# Reading a nanobody interface with a Rap1a domain protein

The starting design is a nanobody (VHH) that sits against a mostly helical patch of its target, a Rap1a immunity protein domain-containing protein from Rhodobacterales.

Target: MPRVNLALFMALIWPHTSFGAESPDFPVVHGRRPVVAEPFLRTGDAVALCLRRERQSQDYCNGLVRGYADYVVIRKKACIPATVTPQELVAVFAGPHVVVSTGYIDDLPAFETAVEMFISHFPCD

Starting design: QLQLVESGGGLVQAGGSMRLSCAASRNIDLDVVGWHRQAPGKQRELVAKIFNDGIQYADSVKGRFTISRDNTKNTVYLQMNSLKVEDTAVYYCAAFSFAVFQFYWGQGTQVTVSS

Co-folded model of the target and the binder:
Amino acid sequence: MPRVNLALFMALIWPHTSFGAESPDFPVVHGRRPVVAEPFLRTGDAVALCLRRERQSQDYCNGLVRGYADYVVIRKKACIPATVTPQELVAVFAGPHVVVSTGYIDDLPAFETAVEMFISHFPCD
Amino acid sequence: QLQLVESGGGLVQAGGSMRLSCAASRNIDLDVVGWHRQAPGKQRELVAKIFNDGIQYADSVKGRFTISRDNTKNTVYLQMNSLKVEDTAVYYCAAFSFAVFQFYWGQGTQVTVSS
Repeated sequence: MPRVNLALFMALIWPHTSFGAESPDFPVVHGRRPVVAEPFLRTGDAVALCLRRERQSQDYCNGLVRGYADYVVIRKKACIPATVTPQELVAVFAGPHVVVSTGYIDDLPAFETAVEMFISHFPCD
Repeated sequence: QLQLVESGGGLVQAGGSMRLSCAASRNIDLDVVGWHRQAPGKQRELVAKIFNDGIQYADSVKGRFTISRDNTKNTVYLQMNSLKVEDTAVYYCAAFSFAVFQFYWGQGTQVTVSS
């Protein structure tokens, strides 16, 4: 009967032993809000990715939209039924009604527009 | 239904100032709200918009116009300073609803800048 040392197995899976906690190479940057461009994905670019037929763009879109939907569900901002498919989530975010509005909302953060779209489309009782 | 009513337009001398107001019939905190204008013979163009803490201005008005809102009054403002003759237009308040993906428009208010 093989013997497995449980303490050694727990040490091998304990993540804090392998990371740069000992390294000063990652300085804490005390932030002031930057005046220059914000590092966020814009709605127009996110919608454009969702409309491309390439597999890589579609995979990116699905991951993006899933992340936005998870946020609103976990934070209890929206109530997305379990029967809603990934394609339906993408249709809410990048469907025809959004496409005709892209000139107005293109420059807004994709996260903020997606959150509002999902709250508006999947309200909680 | 959302109703938007603009006020504050009129005649002003070049270099002058004017403040437009847009009163909404409901809370517009979650809408993309802004001002558009249409000069005679031209297409309607965005002047300024606000959504959450984000504000955008048309290049032609940056530094001269300021959009703001008072969510307790369901009102959006456009402060227009250093007015030029080319600012002459009908100014429209607009709200974009994410619930229906549609614009709601006010009736417009005339702004005339004389030289």

Numbering is sequential along each chain and follows no antibody scheme. Binder residues V32 (CDR1), H36 (framework), K49 (CDR2), and F96 and F103 (CDR3) gather around target Y104. The binder's F51, F98 and F101 cover neighbouring surface, including target L108, E116 and M117, while its K49 and Q56 make polar contacts with target D107.

All structures and binding outcomes here are computer predictions, not measurements. Each mutant is made from, and compared with, the baseline, meaning the best design so far.

## 1. Q56R/F96E

Binder Q56 hydrogen-bonds to target D107, and binder F96 lies against target Y104 and I105. What happens when both become charged?

Result: The pair is predicted to be strongly deleterious, and no reliable binding pose emerges. Burying a carboxylate in place of a phenyl ring is a likely cost, though this mutant does not separate the changes.

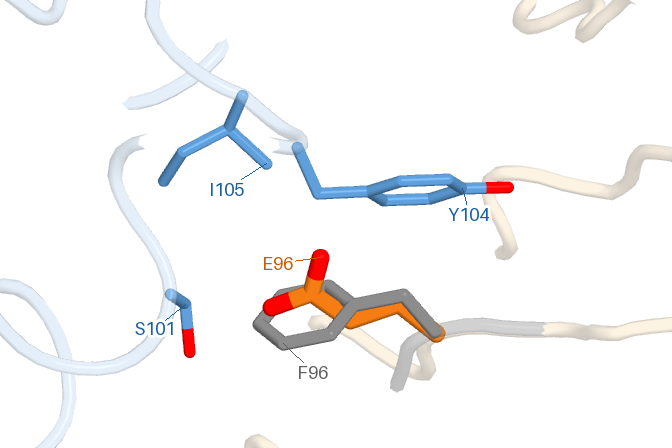
F96E overlaid on the earlier pose, with the old side chain gray, the new one orange, and target S101, Y104 and I105 blue. The close-ups each come from a single predicted structure, whose polar contacts are dashed; only those that persist from model to model count as bonds in the text.

## 2. V33L/K49I

Binder V33 only grazes target Y104. Binder K49 rests on that tyrosine, hydrogen-bonds to its backbone and forms a salt bridge with target D107. How do leucine and isoleucine fare here?

Result: A strongly deleterious effect is predicted, with the binder's placement uncertain. Isoleucine can make neither of lysine's polar interactions, which may explain the loss, although V33L could contribute.

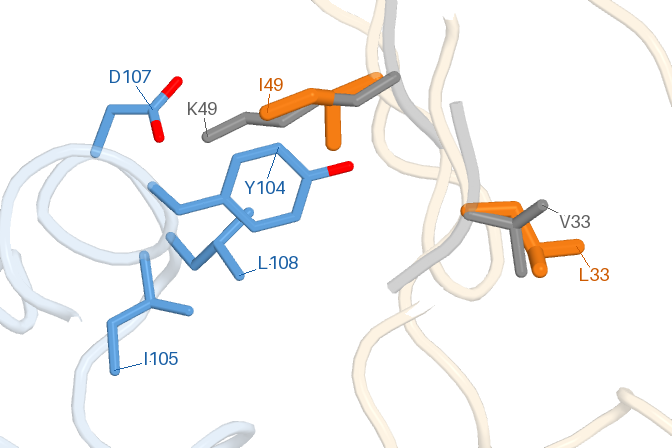
V33L/K49I overlaid on the earlier pose, beside target Y104, I105, D107 and L108.

## 3. F103L

Binder F103, in CDR3, leans on target Y104. What does exchanging its ring for a smaller aliphatic group do?

Result: The change is predicted to be strongly beneficial and enters the baseline. Leucine keeps the contact, and binder H36 gains a hydrogen bond to target Y104. The smaller side chain may let the tyrosine settle into a better position.

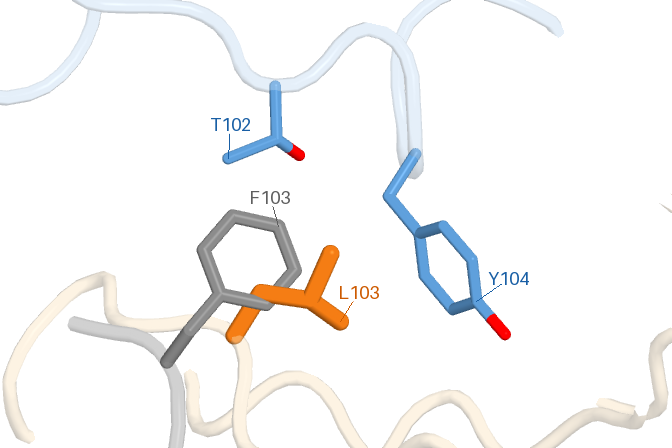
F103L with target T102 and Y104.

## 4. N52D/F98V

In this baseline, binder N52 only brushes target E112, while binder F98 spans target I105, T113, E116 and M117. What follows from an acid at one site and valine at the other?

Result: This mutant is predicted to be strongly deleterious and has no dependable pose. Valine probably cannot cover the ring's footprint, and aspartate may repel target E112.

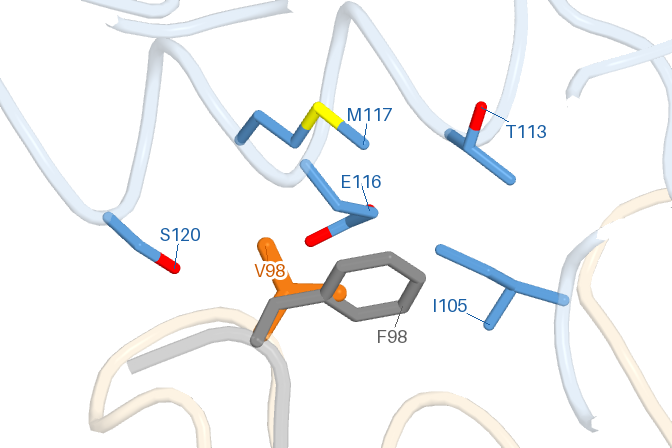
F98V overlaid on the earlier pose, with target I105, T113, E116, M117 and S120.

## 5. F51T/N52R

In CDR2, binder F51 covers target L108, E112, T113 and E116, and its neighbour N52 skims target E112. Do a small polar residue and a positive one suit this partly acidic surface?

Result: Together they are predicted to be strongly deleterious, leaving the pose in doubt. Lost aromatic packing plausibly outweighs any charge attraction, but neither change is tested alone.

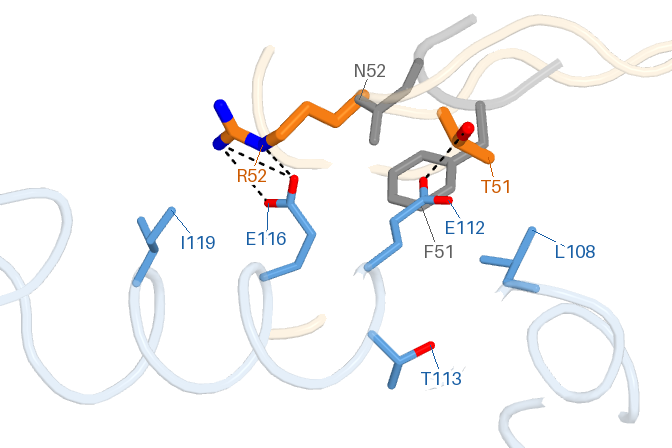
F51T/N52R with target L108, E112, T113, E116 and I119.

## 6. A99L/L103I

Binder A99 scarcely reaches target S120, and binder L103 sits against target Y104. What comes of enlarging the first and moving the branch point of the second?

Result: The combination is predicted to be deleterious. Binder L99 now packs against target S120 and binder I103 still meets target Y104, but binder Q56 loses its hydrogen bond to target D107. A small rearrangement may be responsible, and either change could cause it.

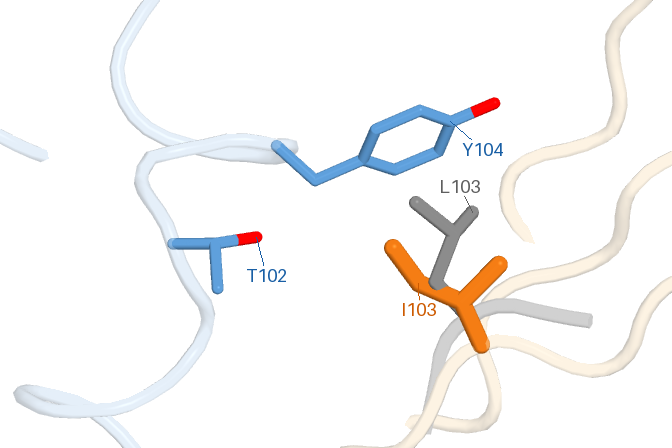
L103I with target T102 and Y104.

## 7. A94M/F98V

Binder A94 has marginal contact with target Y104, whereas binder F98 lies across target I105, T113, E116 and M117. How does CDR3 respond to more bulk at one site and less at the other?

Result: The prediction is strongly deleterious, without a trustworthy pose. Sharing F98V with mutant 4 casts suspicion on the lost ring, though methionine might also crowd target Y104.

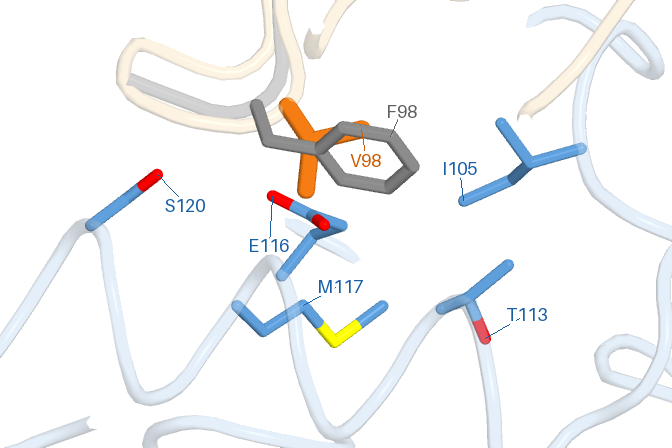
F98V superimposed on the earlier pose, near target I105, T113, E116 and M117.

## 8. G34I

Binder G34, in CDR1, lies just within reach of target Y104. What does a hydrophobic side chain do here?

Result: Isoleucine is predicted to be strongly deleterious. It contacts target Y104, but the pose shifts: binder V32 and F96 lose their packing on that tyrosine, and binder H36 loses its hydrogen bond to it. Glycine seems to leave room that the tyrosine needs.

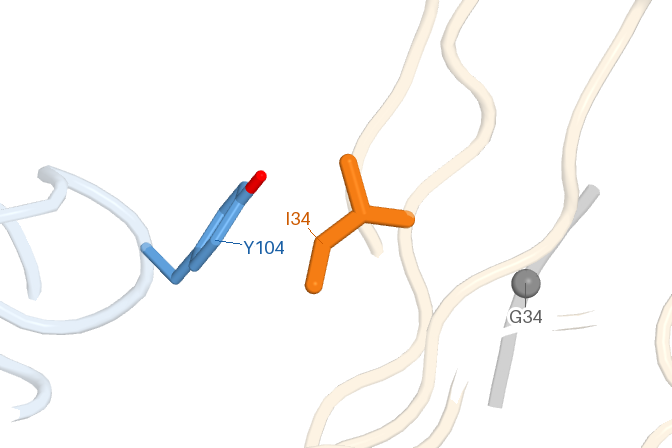
G34I with target Y104.

## 9. F96N

Binder F96 presses against target Y104 and I105. Can a small, neutral amide take its place?

Result: Asparagine is predicted to be strongly deleterious, and no convincing pose is found. Taken with mutant 1, this suggests that the site needs a large nonpolar surface, and that avoiding charge is not enough.

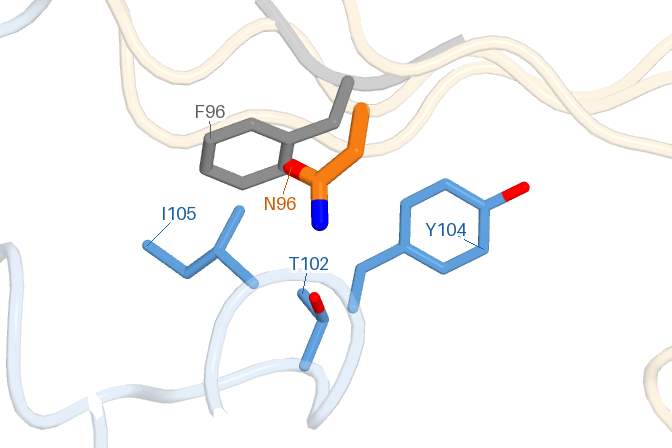
F96N overlaid on the earlier pose, with target T102, Y104 and I105.

## 10. F98I

Binder F98 contacts target I105, T113, E116 and M117. How does isoleucine, also hydrophobic, compare?

Result: A strongly deleterious outcome is predicted. Binder I98 keeps target T113, E116 and M117 but no longer packs against target I105, so the ring's reach and flat shape probably matter.

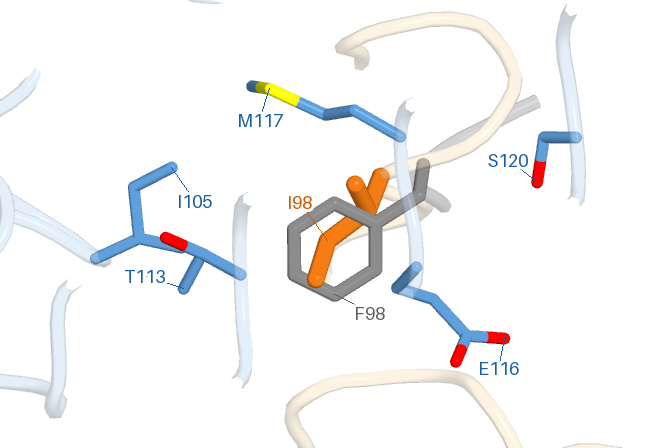
F98I with target I105, T113, E116, M117 and S120.

## 11. F98R

The target patch beneath binder F98 includes acidic E116 alongside I105, T113 and M117. What does a long, positive side chain make of it?

Result: Arginine is predicted to be strongly deleterious, with no well-defined pose. Any attraction to target E116 apparently fails to repay replacing the ring with a charge beside nonpolar residues.

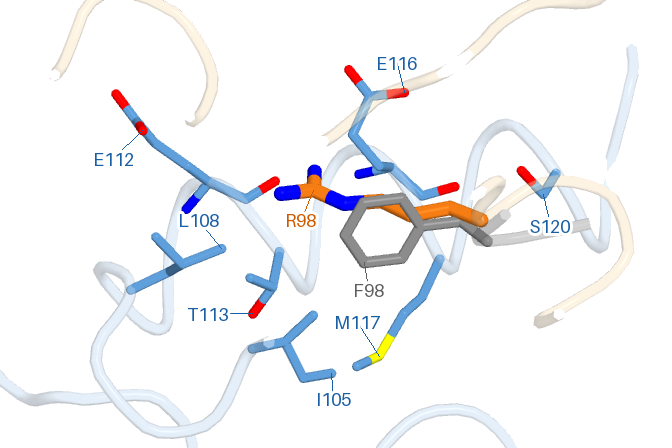
F98R overlaid on the earlier pose, with target I105, L108, E112, T113, E116 and M117.

## 12. G54Y/A99R

Binder G54, in CDR2, has no consistent target contact, and binder A99 only grazes target S120. What happens when both grow much larger?

Result: The pair is predicted to be beneficial, and both changes join F103L in the baseline. Binder Y54 lies against target loop residues F40, L108 and P109 and hydrogen-bonds to the backbone of target D107. Binder R99 still hardly meets target S120. The added loop contact is the likelier source of the gain, but neither change is isolated.

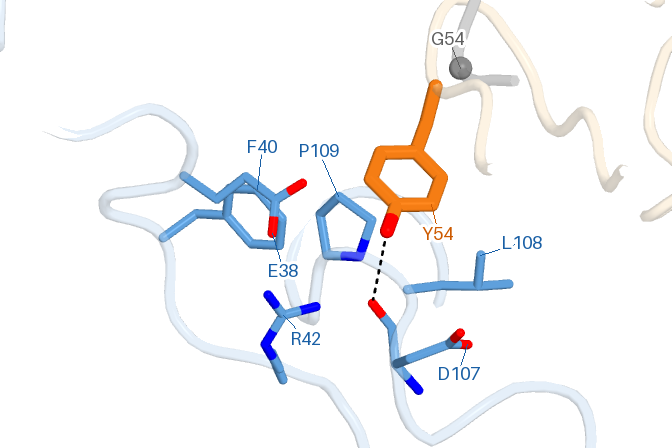
G54Y with target E38, F40, R42, D107, L108 and P109.

## 13. Q56K

Binder Q56 hydrogen-bonds to target D107. What is the effect of offering that acid a positive charge?

Result: Lysine is predicted to be neutral, so the baseline keeps glutamine. A salt bridge to target D107 forms, but the cost of stripping water from the charges may cancel its advantage.

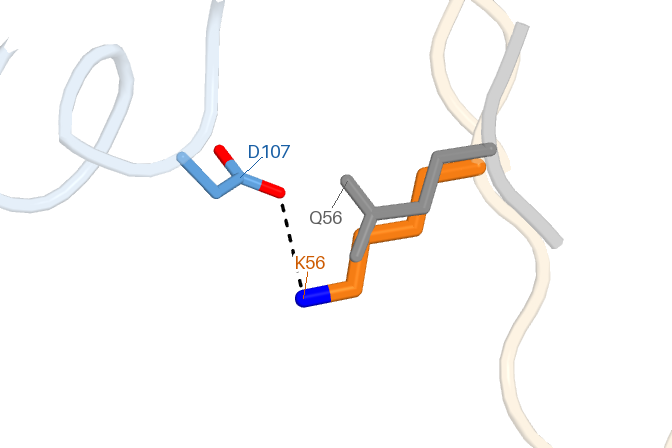
Q56K with target D107.

## 14. Q56F

What if binder Q56, with its hydrogen bond to target D107, gives way to a phenyl ring?

Result: This change is also predicted to be neutral and is not kept. Binder F56 makes little contact with target D107, while binder Y54 gains packing and a hydrogen bond there. The tyrosine may compensate, or position 56 may simply contribute little.

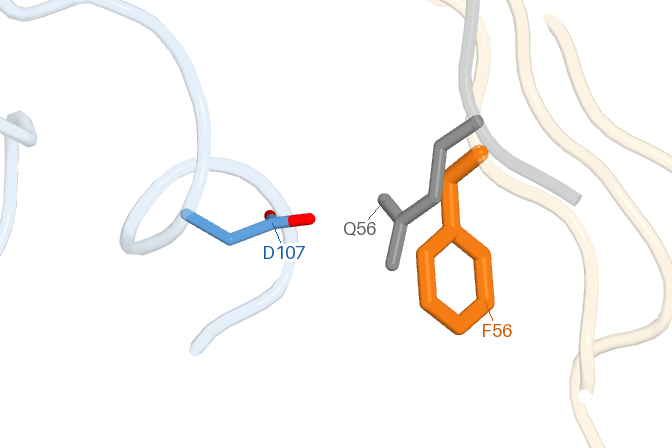
Q56F with target D107.

## 15. F98S

Binder F98 still rests on target I105, T113, E116 and M117. How does the present baseline respond to serine here?

Result: The change is predicted to be strongly deleterious, and the binder cannot be placed with confidence. Small, polar serine presumably leaves the patch uncovered, consistent with every other replacement of this ring faring poorly.

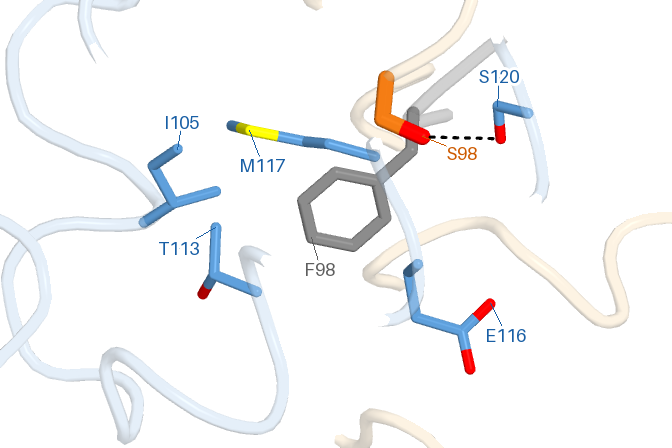
F98S overlaid on the earlier pose, with target I105, T113, E116, M117 and S120.

## 16. Y54F

Binder Y54 contacts target F40, L108 and P109 and hydrogen-bonds to the backbone of target D107. What does removing its hydroxyl do?

Result: The predicted effect is neutral, and tyrosine stays in the baseline. Phenylalanine loses the hydrogen bond but keeps the packing, suggesting that the ring matters more than the hydroxyl.

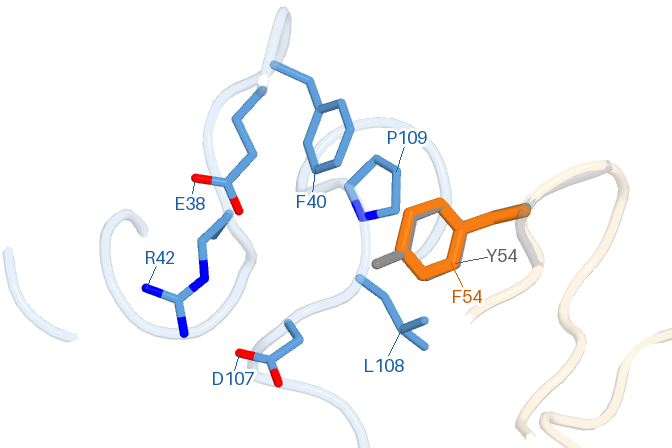
Y54F with target E38, F40, R42, D107, L108 and P109.

## 17. L30S

Binder L30, in CDR1, lies against target E116. How does a small polar residue fare in its place?

Result: Serine is predicted to be beneficial and is carried forward. It makes only faint contact with target E116. Removing a greasy group may leave that carboxylate better hydrated, but the contacts alone do not explain the gain.

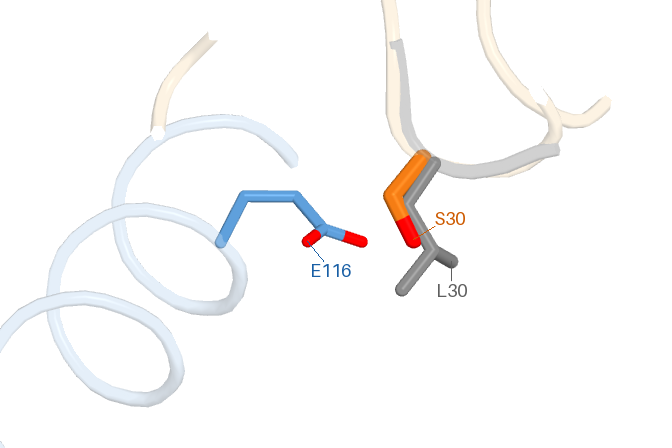
L30S with target E116.

## The best design and what the target favors

The top-ranked design carries L30S/G54Y/A99R/F103L. Its interface is confidently modelled, and its predicted binding is far better than that of the start.

Final design: QLQLVESGGGLVQAGGSMRLSCAASRNIDSDVVGWHRQAPGKQRELVAKIFNDYIQYADSVKGRFTISRDNTKNTVYLQMNSLKVEDTAVYYCAAFSFRVFQLYWGQGTQVTVSS

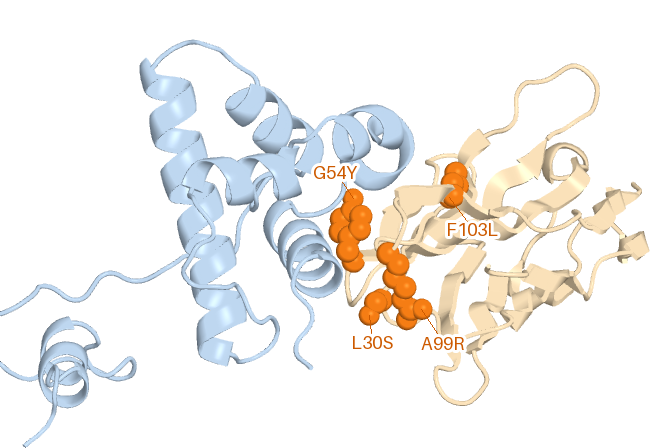
The final complex, with the target pale blue, the binder pale orange and side chains that differ from the start as orange spheres.

The predictions favor a fitted pocket around target Y104. In the final model, binder V32, F96 and L103 line it with nonpolar surface, while binder H36 and the backbone of binder G34 hydrogen-bond to the tyrosine. Leucine is preferred to phenylalanine at binder position 103. Binder K49 links the backbone of target Y104 with target D107, a role suited to a long, positive side chain, though it is never changed alone.

Beyond the pocket, the predictions favor aromatic rings on the binder: most clearly F98 over target I105, T113, E116 and M117, probably F51 beside it, and tyrosine or phenylalanine at position 54 against target F40, L108 and P109. Binder position 56 tolerates quite different side chains, and position 30 does better with serine than leucine.

The binder changes to avoid, by these predictions, are bulk at G34, a polar residue at F96 and loss of the ring at F98. A new contact is no guarantee of a gain, especially if it displaces those around target Y104.